Researcher: The target is a DUF6974 domain-containing protein from Alphaproteobacteria: MASNTGFTNVSVQKFASEGDLALFERNWSEHRELVLRKLGEKGLVGFTAHQVWNQDENLTRMYIFEYESPEAVKACIPVWKELETAIFGGIAMKLTAYRGVTVESWKRD

The starting antibody Fv, numbered sequentially along each chain, is: VH: QVQLVQSGAEVKKPGSSVKVSCKASGGIFINFAIHWVRQAPGQGLEWIGRIDPFEDEINYNQKFKGRATITADKSTSTAYMELSSLRSEDTAVYYCARAKSDLWDLLTYWGQGTLVTVSS VL: QIQLTQSPSSLSASVGDRVTITCSASSSIFRLYWYQQKPGKAPKAWIYYNEYLVSGVPSRFSGSGSGTDYTLTISSLQPEDFATYYCQQEFDGLVTFGGGTKVEIK

In silico complex, binder last:
């Protein structure tokens, strides 16, 4: 085990239409600074957003949230609860989350 | 704003089947799994299964596999649970329930319940 | 499939008492929910993600725990807290409820 990287949440979001995807990306763009700042205050340490290139319709996005610990994930729950309607409301999509404690990591120096 | 309205009470004979409906209003139907939970008189909550209408993914409690069939009709925003080969121990109130948000499996919204009585 | 064992199955306590209900999982889980149910009514969501109160739940309720062992505590029991409390978890699309704890007020 190199370093303790804590806890990772991978959110895979599949949208019902290009319109739903566009609306989500607009909502996210409008709120992301506030969201990431509030999460950072509670222990989020990293975020990346990805287009998924191995799904046919380009209606899938992957968002990776890295937290300093499992306790930080729990501390961030109220932030997500507060903002969920603004970010996700009215959008036809499925969100699948994969959450795990880091058991091995490597990064090039 | 979210409402789950279930079909009315039913009296059934042993060996028959029952199909309970759950009409959802408010929100986007395909975004949320609909769960079925029953409660026999004086007993605890027992999860039967769920359907996720986005990709028609269905999960059953192993106890009910082979007897329970959960379906959804997206055009009417209605979920169904059918239980076959009914026995007296299937007498219960049957609930449908769903989460407030796709982010949680907290069952915030519940139907009014459907009493199914199985008697000879 | 993960089993949830609630203890005690029932209890009686006086108004003002501190009440503690436990929920033990057969293997480690991350998320546990609590529901309150009164006779003749559908369950109500009460505590989510181990410790967070659903909007409108009185502050005398609290939740705690991690891994396999979780508790719901009522710091000063009130007459309206007479109910049955259920814990619940989800793993891999499969949901499990605890057996319930009935709280009766003397």
């Amino acid at each position: 085990m190199a370093s303790n990287t804590g806890f990772t949440n991978v959110s895979v979001q599949k949208f019902a239409s290009e319109g739903d995807l566009a609306l989500f990306e607009r909502n996210w763009s409008e709120h992301r600074e506030l969201v990431l700042r509030k999460l950072g205050e509670k222990g989020l340490v990293g975020f990346t957003a990805h287009q998924v290139w191995n799904q046919d319709e380009n209606l899938t996005r992957m968002y990776i949230f890295e937290y300093e610990s499992p306790e930080a994930v729990k501390a961030c729950i109220p932030v997500w609860k507060e903002l969920e309607t603004a970010i996700f409301g009215g959008i036809a999509m499925k969100l699948t989350a994969y959450r795990g404690v880091t058991v091995e990591s490597w990064k090039r120096d | 704003q979210v409402q789950l309205v279930q079909s009315g009470a039913e009296v059934k004979k042993p060996g028959s089947s029952v199909k309970v409906s759950c009409k959802a209003s408010g929100g986007i139907f395909i975004n949320f799994a609909i769960h079925w939970v029953r409660q026999a008189p004086g007993q605890g909550l027992e999860w039967i299964g769920r359907i996720d209408p986005f990709e028609d993914e269905i999960n059953y409690n192993q106890k009910f596999k082979g007897r329970a069939t959960i379906t959804a009709d997206k055009s009417t925003s209605t979920a169904y649970m059918e239980l076959s080969s009914l026995r007296s121990e299937d007498t219960a109130v049957y609930y449908c329930a769903r989460a407030k948000s796709d982010l949680w499996d907290l069952l915030t919204y519940w139907g009014q319940g459907t009493l199914v009585t199985v008697s000879s | 499939q993960i089993q949830l064992t609630q203890s005690p199955s029932s209890l009686s306590a006086s108004v003002g008492d501190r009440v503690t209900i436990t929920c033990s999982a057969s293997s480690s889980i991350f998320r546990l929910y609590w529901y309150q149910q009164k006779p003749g009514k559908a369950p109500k969501a009460w505590i989510y993600y181990n410790e967070y109160l659903v909007s409108g739940v009185p502050s005398r309720f609290s939740g705690s725990g991690s891994g396999t062992d979780y508790t719901l505590t009522i710091s000063s029991l009130q007459p309206e807290d007479f109910a049955t409390y259920y814990c619940q978890q989800e793993f891999d699309g499969l949901v499990t409820f605890g057996g319930g704890t009935k709280v009766e007020i003397k």

Modeller: The structures and binding effects described here, however plausible, are computed predictions, not measurements.

Researcher: The first step puts glutamate in place of light Arg31, in CDR-L1. How does it fare?

Modeller: It ranks far higher and becomes the parent sequence. The arginine sits near the target's Arg99, positive against positive, whereas glutamate forms a salt bridge with it. Turning repulsion into attraction probably explains the gain, which comes even though light Tyr48 loses contact with target Lys81.

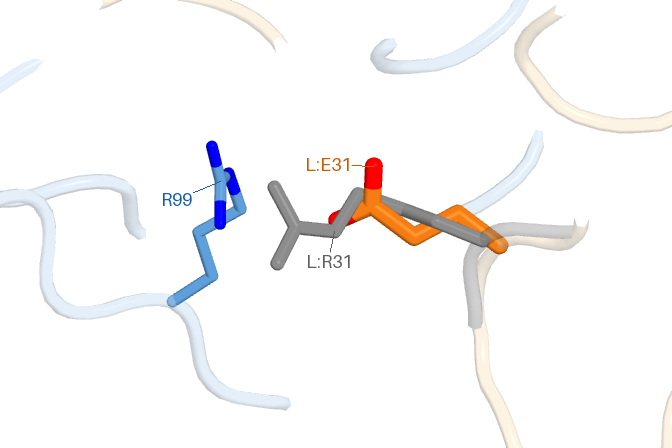
Glutamate (orange) in place of light Arg31 (gray), with target Arg99 (blue). The close-ups each come from a single predicted structure, whose polar contacts are dashed; the text follows the consensus of the predictions, so the two can differ.

Researcher: What about leucine in place of heavy Phe54, in CDR-H2?

Modeller: The predicted effect is strongly negative. Phenylalanine lies across the target's Lys14, Phe15, Ala16, Met93 and Lys94, while leucine reaches only Met93 and Lys94. Heavy Glu57 also loses its salt bridge to that lysine, and heavy Arg50 brings a like charge near it. The broad ring seems to fit this surface better.

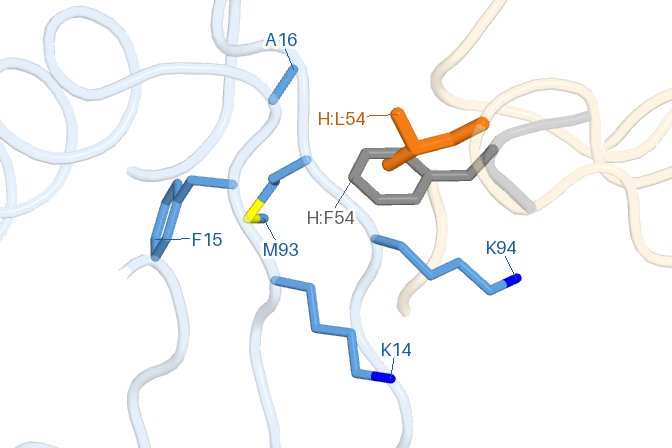
Leucine in place of heavy Phe54, with target Lys14, Phe15, Ala16, Met93 and Lys94.

Researcher: And valine in place of light Glu51, in CDR-L2?

Modeller: The ranking hardly moves, so glutamate stays. It only grazes target Lys74, and valine makes no lasting contact, so little appears to be at stake.

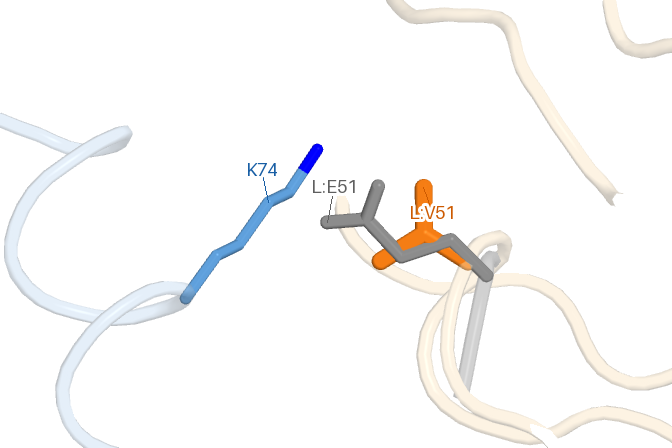
Valine in place of light Glu51, with target Lys74.

Researcher: What does methionine do in place of heavy Phe54?

Modeller: It ranks far lower. Like leucine, it keeps the target's Met93 and Lys94 but gives up Lys14, Phe15 and Ala16, and the heavy Glu57 salt bridge goes again. A flexible hydrophobic chain is apparently no substitute for the ring.

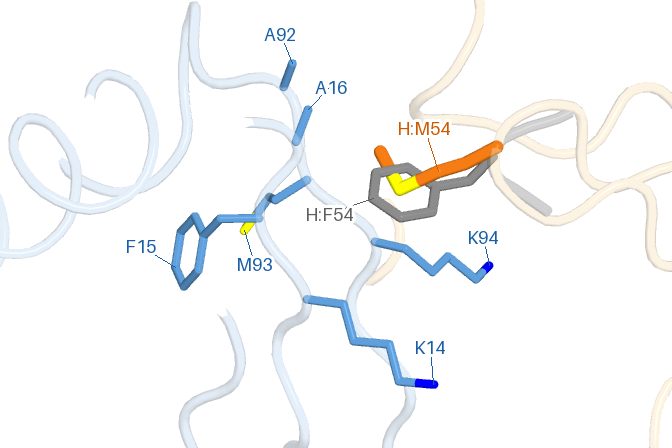
Methionine in place of heavy Phe54, with target Lys14, Phe15, Ala16, Met93 and Lys94.

Researcher: How about tyrosine in place of heavy Ile30, in CDR-H1?

Modeller: The predicted effect is negative. Isoleucine skims the target's Ala16 and Ala92, and tyrosine settles against Ala92. Heavy Lys100 and Asp102 gain salt bridges while heavy Glu57 loses its own, so the contacts do not clearly explain the drop.

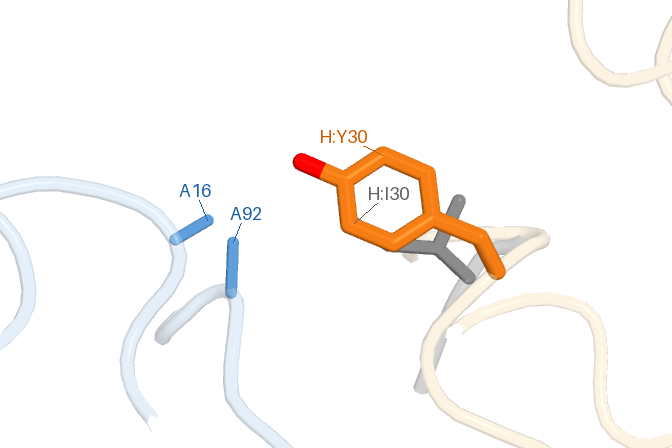
Tyrosine in place of heavy Ile30, with target Ala16 and Ala92.

Researcher: And phenylalanine in place of heavy Ile28, in the same loop?

Modeller: That ranks lower. Both side chains rest on the target's loop of Gly90, Ile91 and Ala92. With the partners unchanged, I can only guess that the smaller, branched shape fits better.

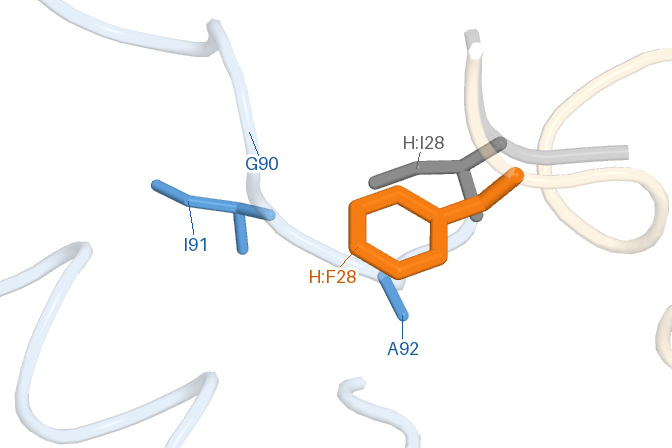
Phenylalanine in place of heavy Ile28, with target Gly90, Ile91 and Ala92.

Researcher: What happens with aspartate in place of heavy Glu55, in CDR-H2?

Modeller: The design ranks higher, and the replacement joins the parent sequence. Glutamate pairs with target Lys14, while the shorter aspartate lies against target Lys94 and forms its salt bridge there. The charge may be better placed, though light Tyr48 also regains contact with target Lys81.

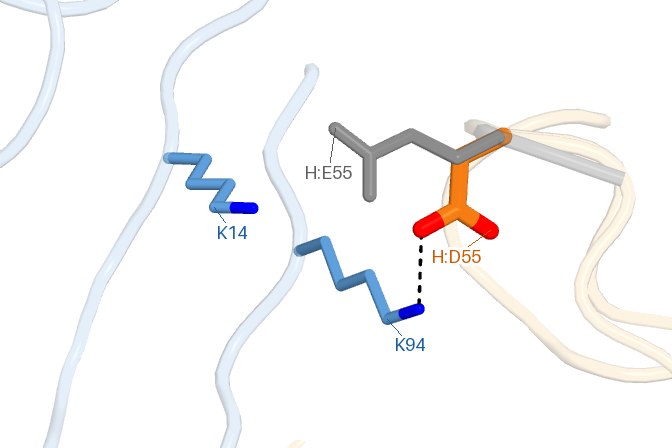
Aspartate in place of heavy Glu55, with target Lys14 and Lys94.

Researcher: And glutamate in place of nearby heavy Asp52?

Modeller: The predicted effect is neutral, and aspartate stays. Glutamate still lies against target Lys94 but loses the salt bridge, perhaps harmlessly because heavy Asp55 and Glu57 already pair with that lysine.

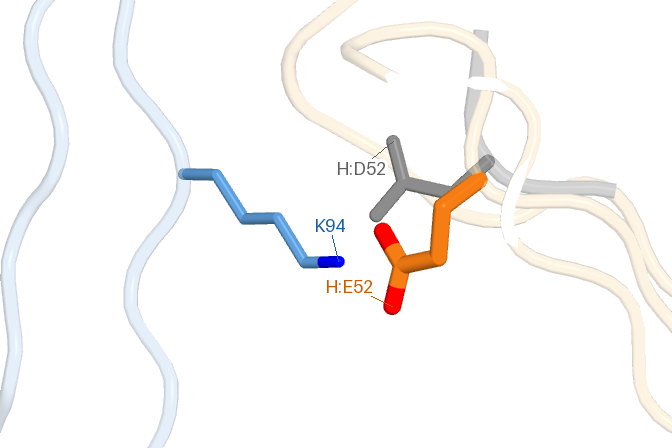
Glutamate in place of heavy Asp52, with target Lys94.

Researcher: How does arginine fare in place of heavy Asp55?

Modeller: It ranks far lower. Arginine hydrogen-bonds to target Thr96, but sets a positive charge beside target Lys94, where aspartate offers a salt bridge. Heavy Glu57 loses its bridge too. Repulsion probably outweighs the new contacts, including those of heavy Asn31 and Asp102 with that lysine.

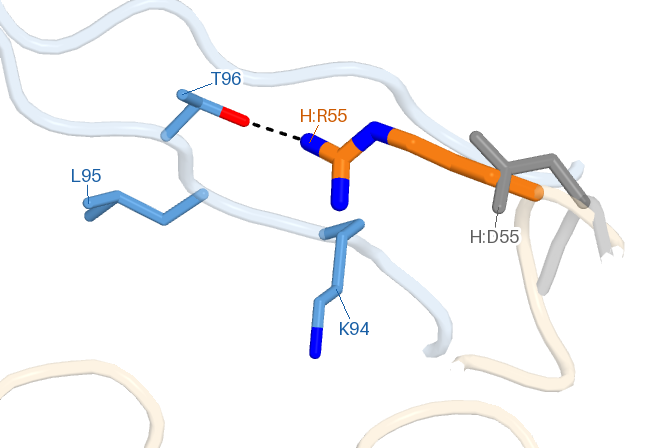
Arginine in place of heavy Asp55, with target Lys94, Leu95 and Thr96.

Researcher: With heavy Asp55 in the parent sequence, what does leucine do in place of heavy Phe54?

Modeller: It ranks lower here as well. This time leucine keeps the ring's partners, the target's Lys14, Ala16, Met93 and Lys94, so lost reach cannot be the whole explanation. A flat aromatic face may simply fit them more closely.

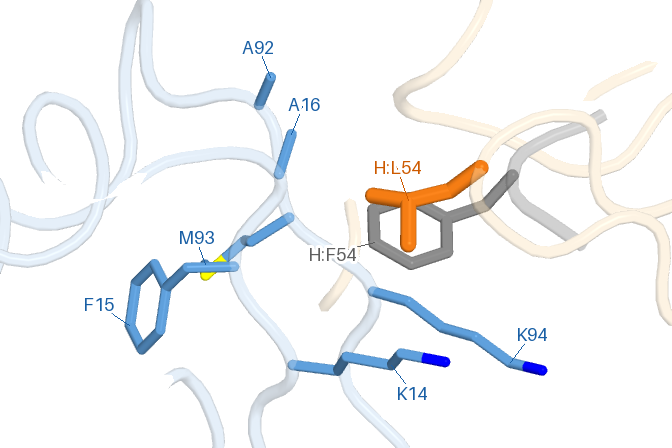
Leucine in place of heavy Phe54, with target Lys14, Ala16, Met93 and Lys94.

Researcher: The next step combines aspartate in place of heavy Phe54, phenylalanine in place of heavy Leu103 in CDR-H3, and valine in place of light Tyr52 in CDR-L2. What follows?

Modeller: A strongly negative predicted effect. In the parent sequence, heavy Phe54 covers its usual patch, heavy Leu103 meets target Phe88, and light Tyr52 touches the target's Lys74, Ile77 and Pro78. The variant cannot be placed reliably on the target, so its contacts are unknown. Losing heavy Phe54 is a plausible cause, but no replacement is isolated.

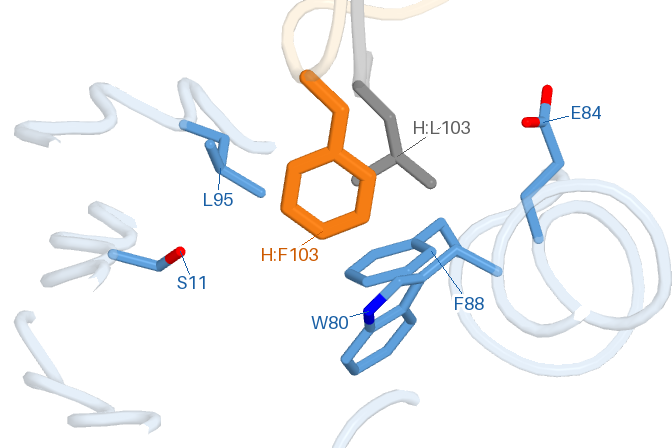
Phenylalanine in place of heavy Leu103, with target Trp80, Glu84, Phe88 and Leu95.

Researcher: What about tyrosine in place of heavy Trp104, in CDR-H3?

Modeller: It ranks about level, and tryptophan stays. Tryptophan lies along the target's helix at Ile77, Trp80 and Lys81, whereas tyrosine merely brushes Lys81 and Glu84. The contacts do not explain why that loss is tolerated.

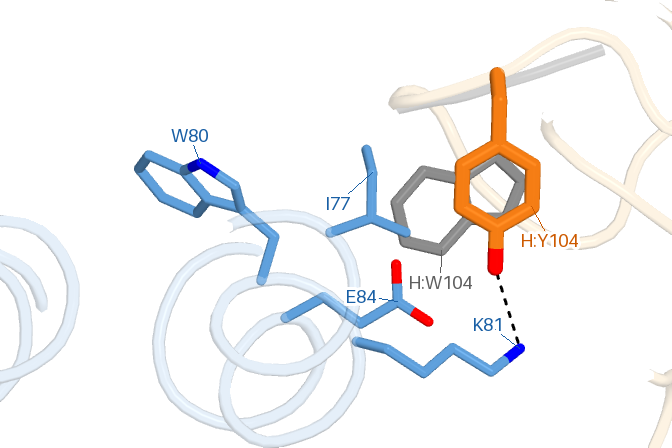
Tyrosine in place of heavy Trp104, with target Ile77, Trp80, Lys81 and Glu84.

Researcher: Now take tyrosine in place of heavy Asp52, proline in place of heavy Asp102, and histidine in place of light Tyr52. How do they fare?

Modeller: Together their predicted effect is positive, and all enter the parent sequence. Heavy Tyr52 leans on target Lys94 without aspartate's salt bridge. In CDR-H3, heavy Asp102 scarcely reaches the target's Met93 and Leu95, whereas proline nestles against its Phe88 and Met93. Light His52 preserves tyrosine's hydrogen bond to the target's Lys74 backbone and its contact with Ile77 and Pro78. The added hydrophobic packing may help, but this step cannot assign credit.

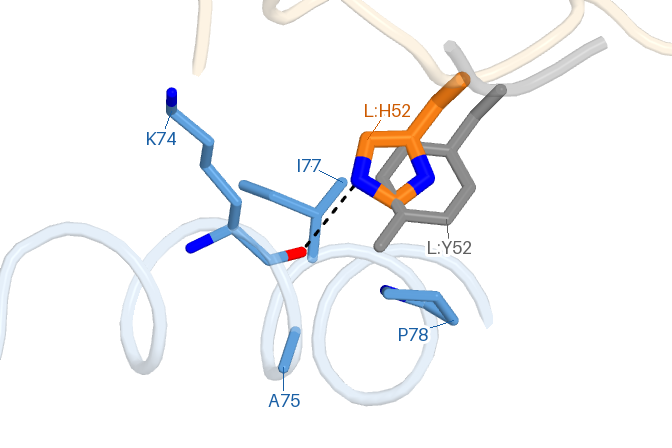
Histidine in place of light Tyr52, with target Lys74, Ile77 and Pro78.

Researcher: And glutamate in place of heavy Thr108, in CDR-H3?

Modeller: The ranking is essentially unchanged, so threonine remains. It has no stable target contact, while glutamate forms a salt bridge with target Lys81. Such a pair may barely repay the cost of displacing water.

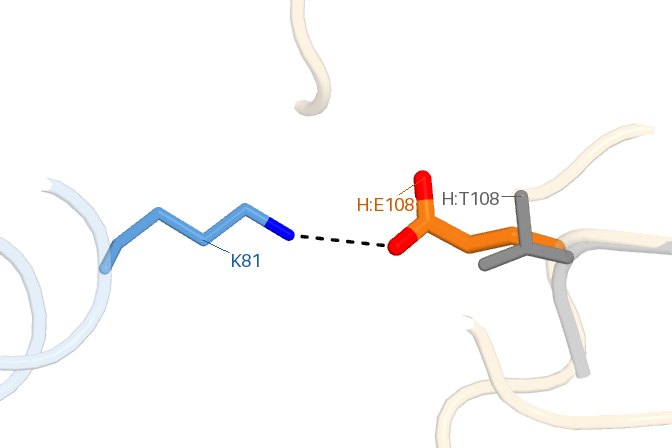
Glutamate in place of heavy Thr108, with target Lys81.

Researcher: What about aspartate in place of heavy Tyr52, glutamate in place of heavy Thr108, and tyrosine in place of light His52, together?

Modeller: The predicted effect is neutral, and none is kept. Heavy Asp52 restores its salt bridge to target Lys94, heavy Glu108 only grazes target Lys81, and light Tyr52 matches histidine's contacts. Undoing both position 52 replacements costs little, which points indirectly to heavy Pro102 as the source of the earlier gain.

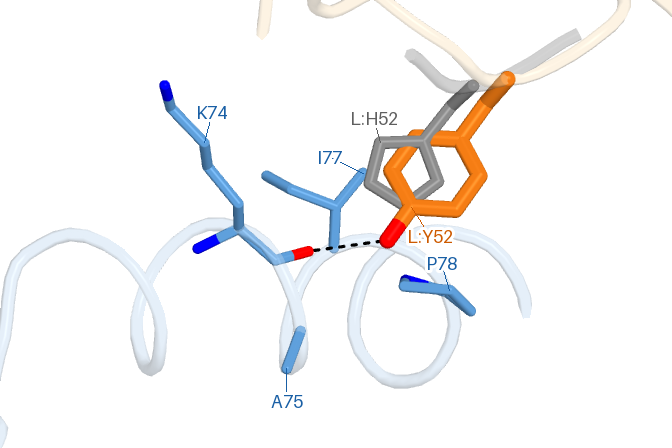
Tyrosine in place of light His52, with target Lys74, Ile77 and Pro78.

Researcher: What does proline do in place of heavy Asn31, in CDR-H1?

Modeller: It ranks far lower. Asparagine hydrogen-bonds to the target's backbone at Ile91 and Met93 and rests on Ala92, while proline hardly touches them. Its side chain cannot form those bonds, which likely explains the drop, and it may also distort the loop.

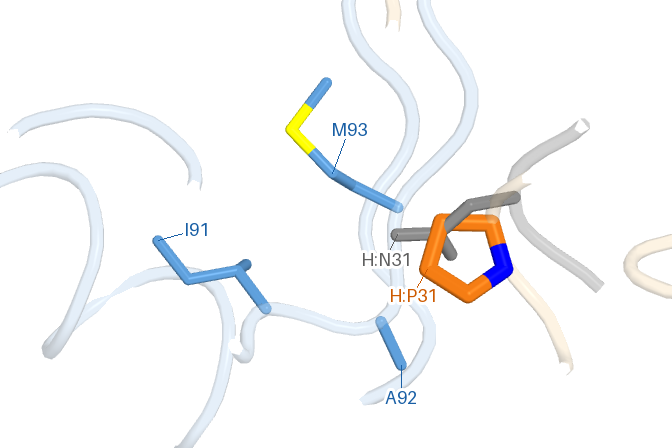
Proline in place of heavy Asn31, with target Ile91, Ala92 and Met93.

Researcher: And tyrosine in place of light Asn50, in CDR-L2?

Modeller: It ranks about the same and is not carried forward. A glancing contact with target Lys74 becomes firmer packing, with no evident benefit.

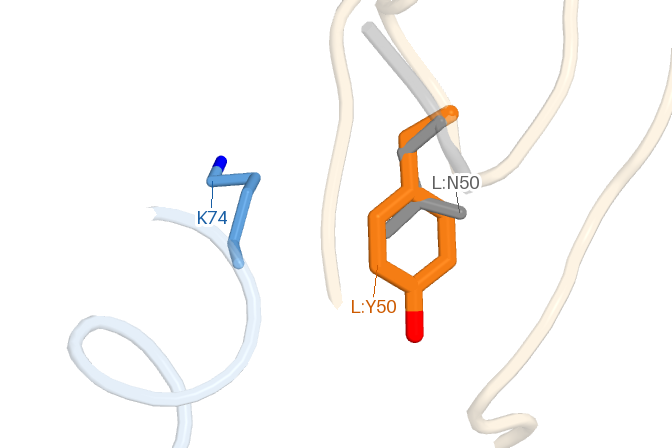
Tyrosine in place of light Asn50, with target Lys74.

Researcher: Which design is best overall?

Modeller: The one with heavy Tyr52, Asp55 and Pro102 and light Glu31 and His52. It ranks far higher than the start, and its interface is confidently predicted: VH: QVQLVQSGAEVKKPGSSVKVSCKASGGIFINFAIHWVRQAPGQGLEWIGRIYPFDDEINYNQKFKGRATITADKSTSTAYMELSSLRSEDTAVYYCARAKSPLWDLLTYWGQGTLVTVSS VL: QIQLTQSPSSLSASVGDRVTITCSASSSIFELYWYQQKPGKAPKAWIYYNEHLVSGVPSRFSGSGSGTDYTLTISSLQPEDFATYYCQQEFDGLVTFGGGTKVEIK

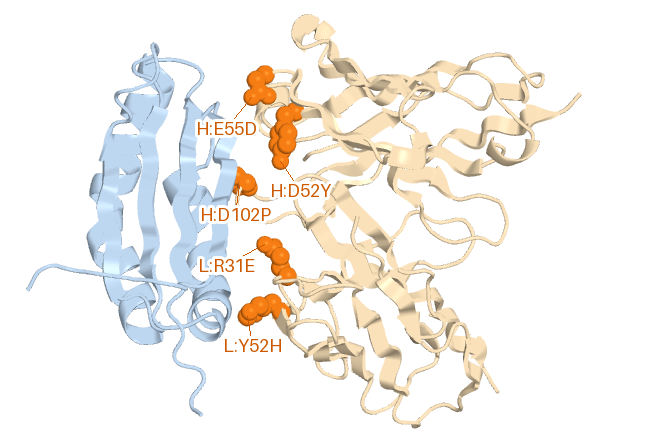
The final complex, with the target pale blue, the binder pale orange and side chains that differ from the start as orange spheres.

Researcher: What does this target want from a binder?

Modeller: The predictions favor acidic side chains at particular basic sites: glutamate at light 31 facing target Arg99, and aspartate at heavy 55 facing target Lys94. Around the target's Gly90 to Lys94, they favor phenylalanine at heavy 54, asparagine at heavy 31 for bonding to the backbone, and isoleucine over the aromatics tried at heavy 28 and 30. Proline at heavy 102 probably helps by covering the target's Phe88 and Met93. Heavy 104 and light 52 meet the target's helical surface, and each accepts an alternative ring.

The predictions argue against arginine at light 31 or heavy 55, removing the ring at heavy 54, and proline at heavy 31. Extra contact with the target's Lys74 or Lys81 does not by itself promise better predicted binding.